# Notebook: a nanobody against a class I SAM-dependent methyltransferase

## The starting design and how it sat

The target was a class I SAM-dependent methyltransferase from *Arthrobacter*, an enzyme of the family that transfers methyl groups from S-adenosylmethionine. The binder was a nanobody of 115 residues. Nothing here was measured: the structures and the effects on binding are all computational predictions. Residues are numbered sequentially along each chain.

Target: MQENPTHQHDPQESEPPAPPHEFWDGFYRERTQVWSGNPNALLVREVEGLNPGTAFELGCGEGADAVWLAKKGWEVTGMDISAVALERAAAHARDAGVDNLVTLLEADLAEWSATDPGTCPGYDLVCAQYLHSPTELPRNAILLRAVAAVAPRGRLLVVGHQDFPPWGRHPAPDPALPTAGELAEELGLVAAGWIIETAEAIPRTVQGPEGQEAVVHDNVLLAQRGA

Starting binder: QVQLQESGGGLVQPGGSLRLSCAASGSGFSNYIFGWYRQPPGKQREWVATIFTLGRTFYADSVKGRFAISRDNAKNTVYLQMNDLKPEDTAVYYCNAQRLGGNSWGQGTQVTVSS

Folding the sequences together gives this model.
């Protein structure tokens, strides 16, 4: 079960936020392992039936998804802003014996373009999973650039939060997150002739610190680019 | 950390061919992604081609079918075979090597396609 830092209240009302690089390196450094080490179940569900090719993962963190994709035969490029996370991802790829299939790049996604060194505009699969951050993150601009990195007949997979439980700290003034269908429209996929293969809200029961339960939803968008 | 030196540029007539080489010195050649970029006169540097660690290649639309990138891990060298050259291919061509913790550029080699 992955811990998601976007569930914390926005610190904008106090001190200026740390630059994203410093925030994420600090976040990872304070913990020996941030994420479960298992691939995201929705990634597995949507991808395991696809023929492997090249994959690009935006925000790969400690590399659980990238390593899983590589074990399935994908040639994976993973990008993250945190050097601490990427060092762990590299170790996980070596331990799994798939380091020859995993390329890791340190970059700020807000400034990245598919033609930058290390990437290309022609991946068979582009994945973005839980691109949410308490730091400044221009998510829609990043996802538009991810769309540009998908090869003809390739696929875009976006997995993210749709809602949050009623307890704990949330970005309370956070505007409603788009549904998968709304995201597909915001990215212009339908107008550009992409096939929307999955656009769902997936329920998940979560448990609070006082034993409360709620149902929250993750959204899943899988879309295939035309020829 | 690698150091890169391009060679093989020059003056060629339209329809001609050139082969650029990028010799890499230093360790870890096989772990780098390599690319070719070019800067036409008075324009910004633009992407031409990329070759990944396992040999998969990608090309800009403007050169697809005419250019071929390749790598020889035994010789620590990346190549750009350029066929059917056009005046718009005139540029300084740069080699790039990228991996986690390392990004290197060569100094460039001039290609001039005379009109």
């Amino acid at each position: 079960m992955q811990e998601n830092p976007t569930h914390q209240h926005d610190p904008q009302e106090s001190e200026p936020p740390a630059p994203p690089h410093e925030f994420w390196d600090g976040f990872y450094r304070e913990r020996t392992q941030v994420w479960s080490g298992n691939p995201n179940a929705l990634l597995v569900r949507e991808v395991e039936g696809l023929n492997p090719g090249t994959a690009f993962e935006l925000g790969c963190g400690e590399g659980a998804d990238a390593v899983w994709l590589a074990k399935k035969g994908w040639e994976v490029t993973g990008m993250d802003i945190s050097a601490v996370a990427l060092e762990r991802a590299a170790a996980h790829a070596r331990d799994a014996g798939v380091d020859n299939l995993v390329t890791l790049l340190e970059a700020d996604l807000a400034e990245w373009s598919a033609t930058d060194p290390g990437t290309c505009p022609g991946y068979d699969l582009v994945c973005a999973q839980y691109l949410h951050s308490p730091t400044e993150l221009p998510r829609n601009a990043i996802l538009l650039r991810a769309v540009a990195a998908v090869a003809p007949r390739g696929r875009l997979l976006v997995v993210g939060h749709q809602d949050f439980p009623p307890w704990g700290r949330h970005p309370a003034p956070d505007p409603a997150l788009p549904t998968a269908g709304e995201l597909a429209e915001e990215l212009g996929l339908v107008a550009a002739g992409w096939i929307i293969e999955t656009a769902e809200a997936i329920p998940r029961t979560v448990q609070g610190p006082e034993g409360q339960e709620a149902v929250v939803h993750d959204n899943v968008l899988l879309a295939q680019r035309g020829a | 950390q690698v150091q890169l030196q391009e060679s093989g540029g020059g003056l060629v007539q339209p329809g001609g061919s050139l082969r650029l080489s990028c010799a890499a010195s230093g360790s870890g050649f096989s772990n780098y992604i390599f690319g070719w970029y070019r800067q036409p006169p008075g324009k910004q540097r633009e992407w031409v081609a990329t070759i990944f660690t396992l040999g998969r290649t990608f090309y800009a639309d403007s050169v697809k079918g005419r250019f071929a990138i390749s790598r020889d891990n035994a010789k620590n060298t990346v190549y750009l075979q350029m066929n059917d050259l056009k005046p718009e291919d005139t540029a300084v061509y740069y080699c790039n090597a990228q991996r986690l913790g390392g990004n290197s550029w060569g100094q460039g080699t001039q290609v001039t396609v005379s009109s």

In the starting model, CDR2 and CDR3 made most of the contacts, with help from the framework. In CDR2, the binder's Phe52 and Phe58 both lay against target Cys120, Leu54 rested on target Glu75, and Arg56 lay along target Thr54. In CDR3, Gln98 contacted target Leu105, Pro117 and Gly118, while Leu100 sat against target Leu86 and Leu104. Ile33 of CDR1 covered target Thr103 and Gly118. Framework Tyr37, Trp47 and Trp105 bordered the loop around target Thr115 to Pro121.

Each mutant below was built on the best design so far and compared with it.

## CDR3, with neighbors in CDR1 and CDR2

The first mutant carried two substitutions, Leu54→Ile in CDR2 and Leu100→Met in CDR3. The old Leu54 touched target Glu75, and Leu100 touched target Leu86 and Leu104. Now, when it came to this pair, binding to the target was predicted to get worse, and the starting design was kept. The model placed the mutant too uncertainly for its contacts to be read, so they explain nothing, and the two changes cannot be separated.

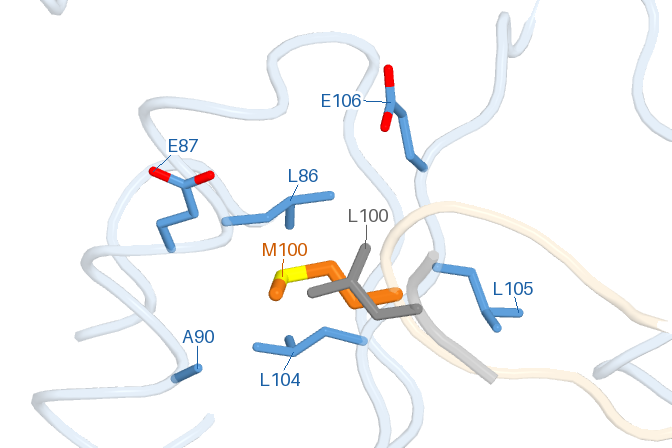
Close-up of binder Leu100→Met, with the old side chain in gray, the new one in orange and target residues, including Leu86 and Leu104, in blue. Each close-up shows one of several predicted models, with close polar atoms joined by dashes; a bond that most other predictions lack is treated as absent in the text.

The next mutant changed Arg99→Tyr in CDR3. Arg99 had only grazed target Leu104. Carrying Tyr99, the complex was predicted to be far less stable than the best design so far, and Arg99 stayed. Again no reliable placement emerged, and the slight contact of the old residue does not account for so large a drop.

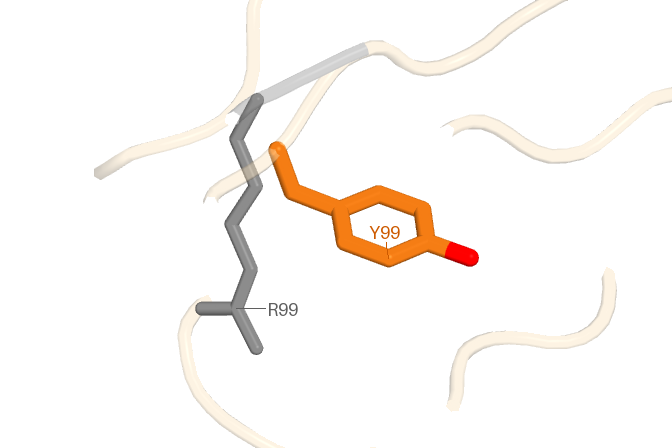
Close-up of binder Arg99→Tyr, laid onto the earlier design's pose, with no target residue close enough to be drawn.

Then came Gln98→Leu, also in CDR3, where Gln98 lay against target Leu105, Pro117 and Gly118. Relative to the best design so far, Leu98 was predicted to bind much worse, and Gln98 was retained. These neighbors are largely nonpolar, so a greasy side chain might have seemed suitable; with no dependable pose, the reason stays open.

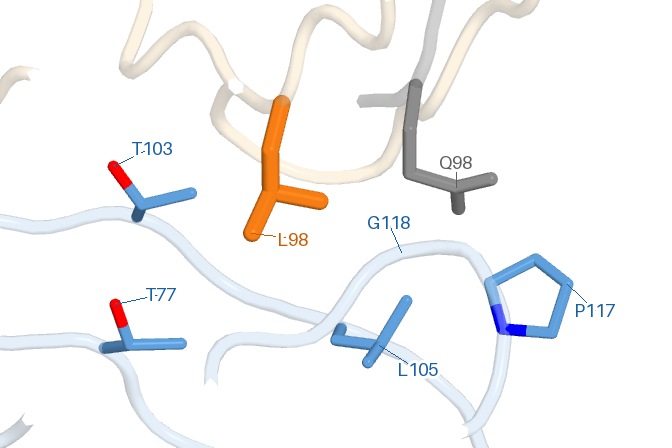
Close-up of binder Gln98→Leu near target Thr77, Thr103, Leu105, Pro117 and Gly118.

Another mutant paired Ile33→Phe in CDR1 with Arg56→Lys in CDR2. Ile33 had covered target Thr103 and Gly118, and Arg56 had touched target Thr54. With both introduced, the predicted affinity for the target fell sharply, and neither was kept. Lysine preserves the positive charge and phenylalanine adds bulk, but without a trustworthy pose neither change can be singled out.

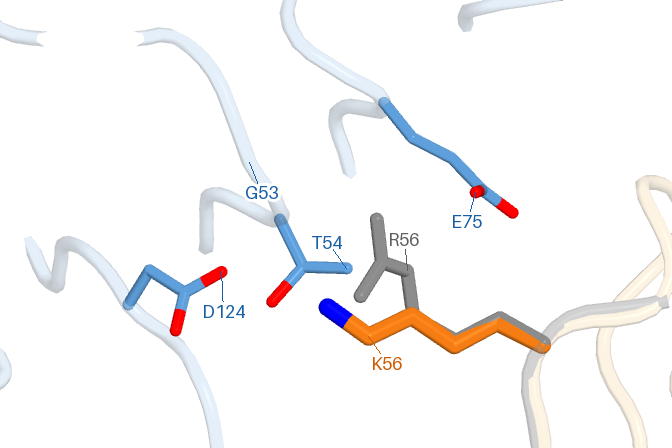
Close-up of binder Arg56→Lys, laid onto the earlier design's pose, near target Gly53, Thr54, Glu75 and Asp124.

The following mutant made one substitution, Gly101→Leu in CDR3. Glycine has no side chain to offer, and Gly101 had no lasting contact with the target. Once Leu101 was introduced, the predicted interaction strengthened greatly, and this became the best design so far. Leu101 settled against target Leu86, Glu87, Ala90 and Leu104. Elsewhere, Asn31 gained target Asn100 and Phe52 gained target Thr54 and Glu75, while Ile33 lost Gly118, Gln98 lost Pro117 and Leu100 lost Leu86. The likely reason is that a nonpolar side chain now covered a mostly nonpolar stretch of helix.

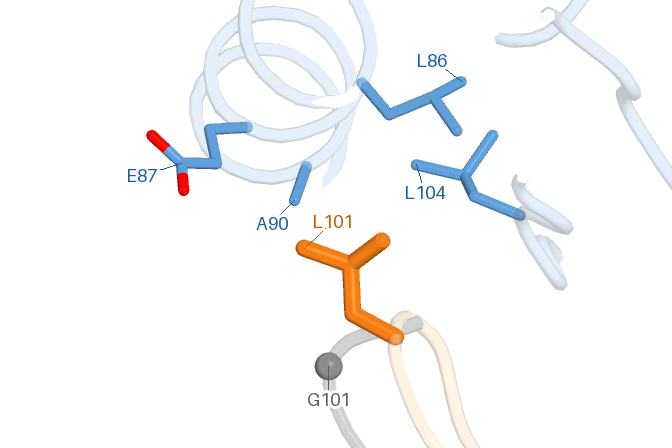
Close-up of binder Gly101→Leu, with the old binder laid onto the new pose, near target Leu86, Glu87, Ala90 and Leu104.

## CDR2 and the target's acidic residues

With Leu101 in place, Arg56 of CDR2 formed a salt bridge with target Asp124. The next mutant replaced it, Arg56→Asn. When it came to Asn56, binding was predicted to get worse, and Arg56 stayed. Asn56 touched only target Thr54. Tyr37 lost its hydrogen bond to the backbone of target Thr115, Phe58 lost Pro121 and Asn96 lost Pro117. Asparagine is neutral, so the missing salt bridge probably contributed.

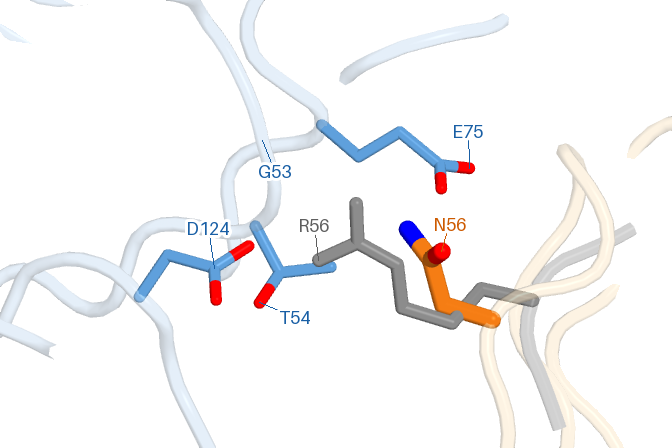
Close-up of binder Arg56→Asn near target Gly53, Thr54, Glu75 and Asp124.

Two substitutions came next, Ile33→Val in CDR1 and Phe58→Arg in CDR2. Ile33 lay on target Thr103, and Phe58 on target Cys120 and Pro121. Carrying both, the complex was predicted to be more stable than the best design so far, and both were carried forward. Arg58 formed a salt bridge with target Asp124 and hydrogen bonds to Thr54 and the backbone of Gly122, whereas Val33 made only light contact with Thr103. Tyr37 moved its hydrogen bond from the backbone of target Thr115 to that of Gly118, Trp47 exchanged Thr115 for Cys120, Thr50 gained Cys120, and Phe52 lost Tyr123. Opposite charges at Arg58 and Asp124 offer a plausible reason, though the pair was never split.

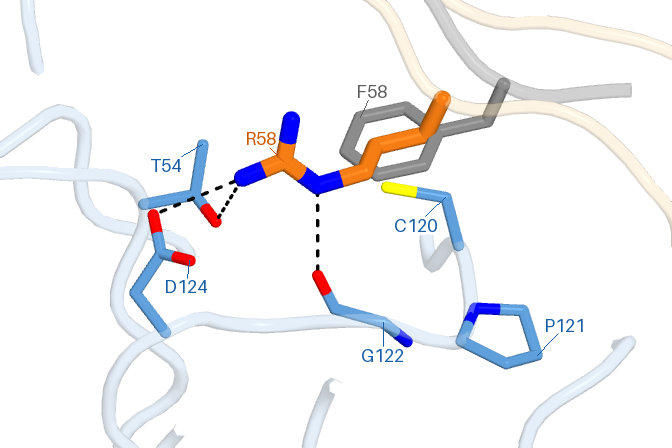
Close-up of binder Phe58→Arg near target Thr54, Cys120, Pro121, Gly122 and Asp124.

Arg56→Asn was then tried again in this new setting. Arg56 now formed a salt bridge with target Glu75, bonded to the backbone of Pro52 and lay against Gly53 and Thr54. Relative to the best design so far, Asn56 was predicted to bind about the same, and it was not adopted. It kept a hydrogen bond to Glu75 and its contact with Thr54. Arg58 gained target Gly122 and Leu100 gained Leu104, while Leu101 exchanged Leu86 for Ala90. Asparagine's polarity may have been enough here, with Arg58 already pairing with Asp124.

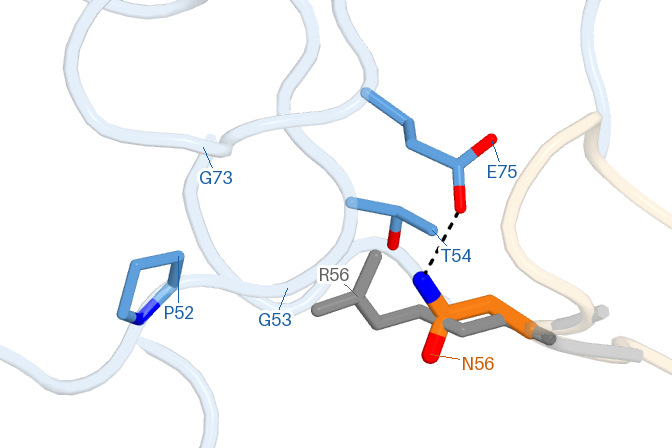
Close-up of binder Arg56→Asn near target Pro52, Gly53, Thr54, Gly73 and Glu75.

A further mutant carried Arg56→Gln, removing the same Arg56 contacts with target Pro52, Gly53, Thr54 and Glu75. With Gln56 introduced, the predicted affinity for the target held steady, and Arg56 remained. Gln56 only brushed target Gly53, Thr54 and Asp124, while Trp47 gained Thr115, Phe52 gained Tyr123 and Arg58 gained Gly122. These gains may have offset the lost charge pairing.

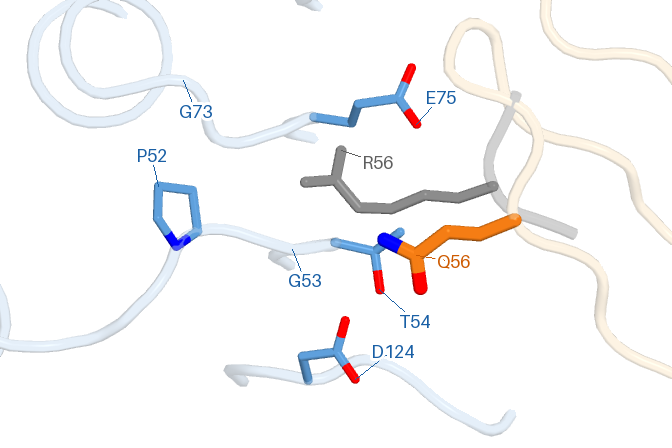
Close-up of binder Arg56→Gln near target Pro52, Gly53, Thr54, Gly73, Glu75 and Asp124.

## The aromatic position in CDR2 and the middle of CDR3

The next mutant joined Phe52→Trp in CDR2 to Arg99→Tyr in CDR3. Phe52 touched target Thr54, Glu75 and Cys120; Arg99 now formed a salt bridge with target Asp99. Once both were introduced, the predicted interaction strengthened, and both were carried forward. Trp52 kept Thr54 and Glu75 and exchanged Cys120 for Tyr123, while Tyr99 lightly touched Thr103 and Leu104. Arg58 gained packing on Gly122 but lost its Thr54 hydrogen bond, Thr50 lost Cys120, and Leu100 lost a backbone pairing with Val102. Tryptophan's larger aromatic surface may have helped, but the contacts do not settle which change mattered. Arg99→Tyr had fared far worse alone in the starting design, so its effect appears to depend on the surrounding residues.

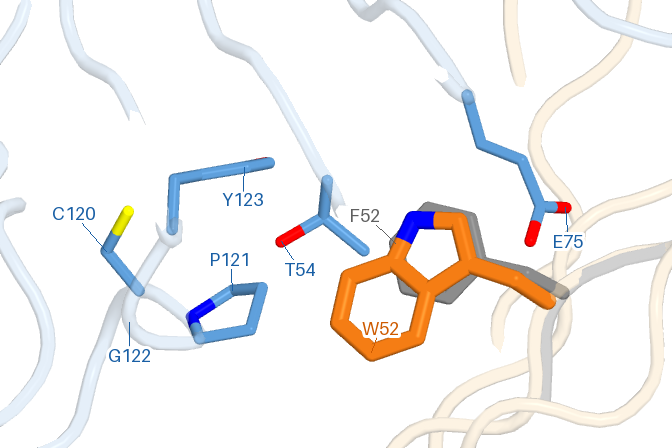
Close-up of binder Phe52→Trp near target Thr54, Glu75, Cys120, Pro121, Gly122 and Tyr123.

Tyr99→Phe and Leu100→Arg followed, both in CDR3. Tyr99 had its light contacts with target Thr103 and Leu104; Leu100 lay against target Ala90, Arg94, Asp99 and Val102 and paired with Leu104 through its backbone. When it came to this pair, binding was predicted to get much worse, and neither was kept. Phe99 had no lasting contact. Arg100 kept Ala90 and the backbone pairing but sat near target Arg94, where like charges probably repelled each other.

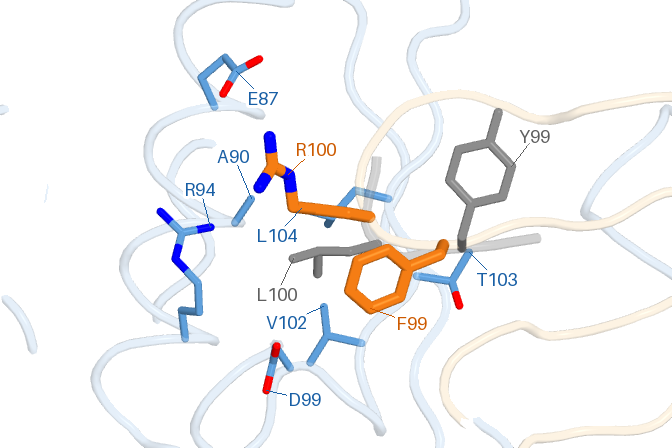
Close-up of binder Leu100→Arg and Tyr99→Phe near target Glu87, Ala90, Arg94, Asp99, Val102, Thr103 and Leu104.

Another mutant combined Trp52→Phe with Leu100→Phe. Trp52 covered target Thr54, Glu75 and Tyr123, and Leu100 had the contacts just described. Carrying both, the complex was predicted to be far less stable than the best design so far, so both were dropped. Phe52 exchanged Glu75 for Cys120, and Phe100 kept Ala90, Arg94 and the backbone pairing but lost Asp99 and Val102. Thr50 gained Cys120, and Arg58 gained Cys120 and a hydrogen bond to Thr54. Phenylalanine's bulk may have fitted poorly at position 100, but the pair leaves this uncertain.

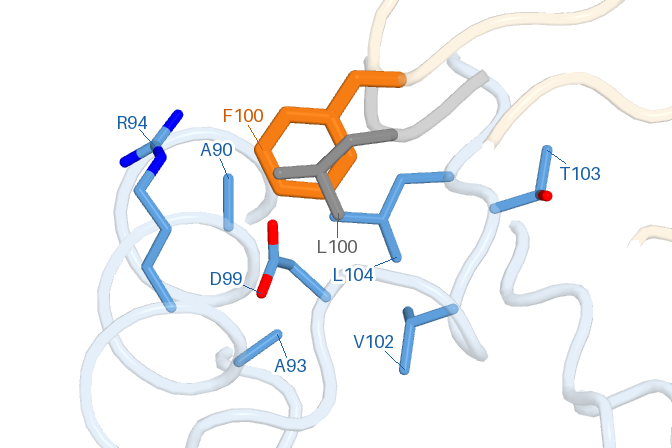
Close-up of binder Leu100→Phe near target Ala90, Ala93, Arg94, Asp99, Val102, Thr103 and Leu104.

In CDR1, Asn31→Tyr was tried alone; Asn31 lay against target Asn100. Relative to the best design so far, Tyr31 was predicted to bind about the same, and Asn31 stayed. Tyr31 reached both Asp99 and Asn100, Tyr99 gained packing and a hydrogen bond at Asp99, and Leu100 gained backbone pairing with Val102. Trp52 lost Tyr123, which may have offset these gains.

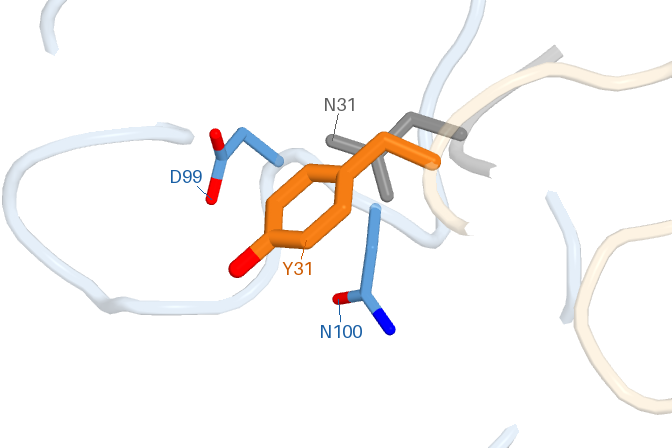
Close-up of binder Asn31→Tyr near target Asp99 and Asn100.

Two CDR2 substitutions came together next, Trp52→Tyr and Arg58→Lys. Trp52 touched target Thr54, Glu75 and Tyr123; Arg58 lay on Gly122, bonded to its backbone and formed a salt bridge with Asp124. With both introduced, the predicted affinity held steady, and neither was adopted. Tyr52 kept Thr54 and Glu75, and Lys58 kept the salt bridge and backbone bond while adding Thr54. Tyr99 again gained Asp99, and Leu100 backbone pairing with Val102. Both changes preserved the character of the original, one aromatic and one positively charged, which probably explains the tie.

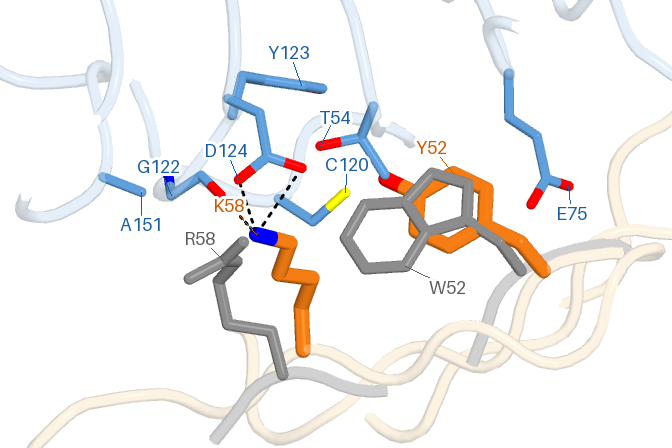
Close-up of binder Trp52→Tyr and Arg58→Lys near target Thr54, Glu75, Cys120, Gly122, Tyr123, Asp124 and Ala151.

The next mutant carried Trp52→His and Leu100→Met, at positions whose old contacts were unchanged: target Thr54, Glu75 and Tyr123 for Trp52, and Ala90, Arg94, Asp99, Val102 and Leu104 for Leu100. Once both were introduced, the predicted interaction weakened greatly, and both were discarded. His52 kept Thr54 and Glu75. Met100 kept Ala90 and Asp99, with backbone pairing to Val102 and Leu104, but lost its packing on Arg94 and Val102. Arg58 gained a hydrogen bond to Thr54, and Tyr99 one to Asp99. Histidine's smaller, more polar ring may have suited position 52 less well, but the contacts do not explain the size of the drop.

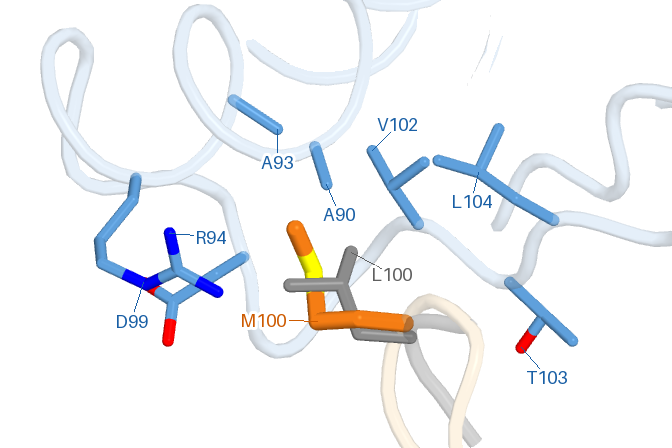
Close-up of binder Leu100→Met near target Ala90, Ala93, Arg94, Asp99, Val102, Thr103 and Leu104.

Arg58→His and Leu100→His were then introduced together. Arg58 held target Gly122 and Asp124, and Leu100 held the same helix and strand residues as before. When it came to this pair, binding was predicted to get much worse, and neither was carried forward. His58 kept the bond to the Gly122 backbone and touched Thr54 but lost the salt bridge with Asp124. His100 bonded to the backbones of Ala90, Asp99 and Val102, and kept its own backbone pairing with Leu104. The lost charge pairing is a likely contributor, though not an isolated one.

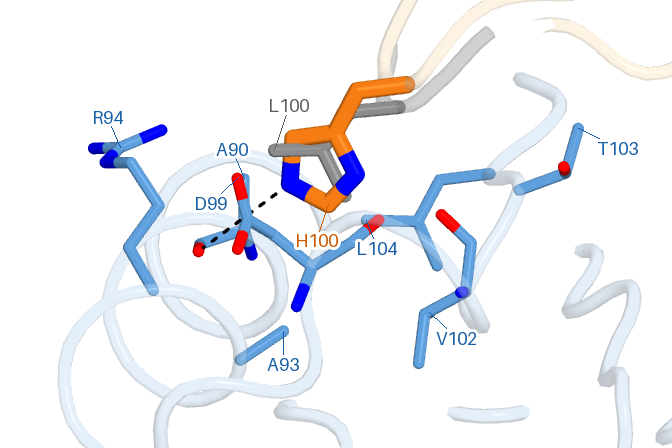
Close-up of binder Leu100→His near target Ala90, Ala93, Arg94, Asp99, Val102, Thr103 and Leu104.

## The complex as a whole

The overall best was therefore the mutant that brought in Trp52 and Tyr99, which also carried Val33, Arg58 and Leu101. It was predicted to bind far better than the starting design.

Final binder: QVQLQESGGGLVQPGGSLRLSCAASGSGFSNYVFGWYRQPPGKQREWVATIWTLGRTRYADSVKGRFAISRDNAKNTVYLQMNDLKPEDTAVYYCNAQYLLGNSWGQGTQVTVSS

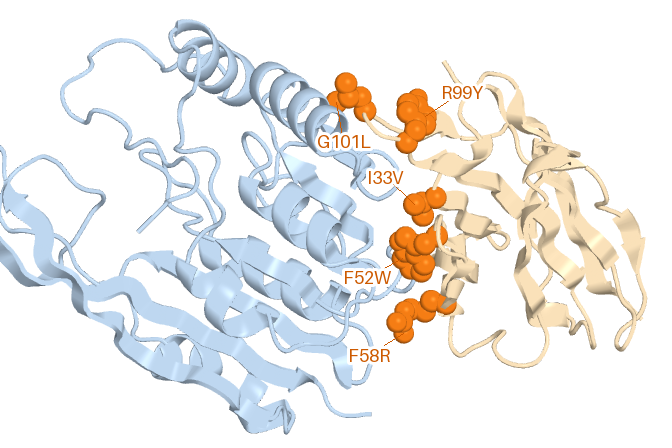
The whole final complex, with the target in pale blue, the binder in pale orange and the side chains that differ from the start as orange spheres.

## What this target wants from a binder

The predictions favor a nonpolar CDR3 tip. Leucine at position 101, against target Leu86, Glu87 and Ala90, has the clearest support, since it was changed alone. Leucine also looks best at position 100: methionine, arginine, phenylalanine and histidine all came out worse there, though always beside another change. A positive charge near target Arg94 looks especially risky.

In CDR2, the predictions favor a positive side chain at position 58 to pair with target Asp124; arginine and lysine both kept that salt bridge. Position 52 appears to suit a large aromatic over target Thr54 and Glu75, with tryptophan and tyrosine both compatible and histidine doubtful. Position 56 depends on its surroundings: arginine was favored over asparagine while it paired with Asp124, but asparagine and glutamine were tolerated once Arg58 was present.

Elsewhere, glutamine is the safer choice at position 98, and asparagine or tyrosine serves at position 31. Position 99 should be judged only in its full context, because the same tyrosine accompanied both a large predicted loss and a predicted gain.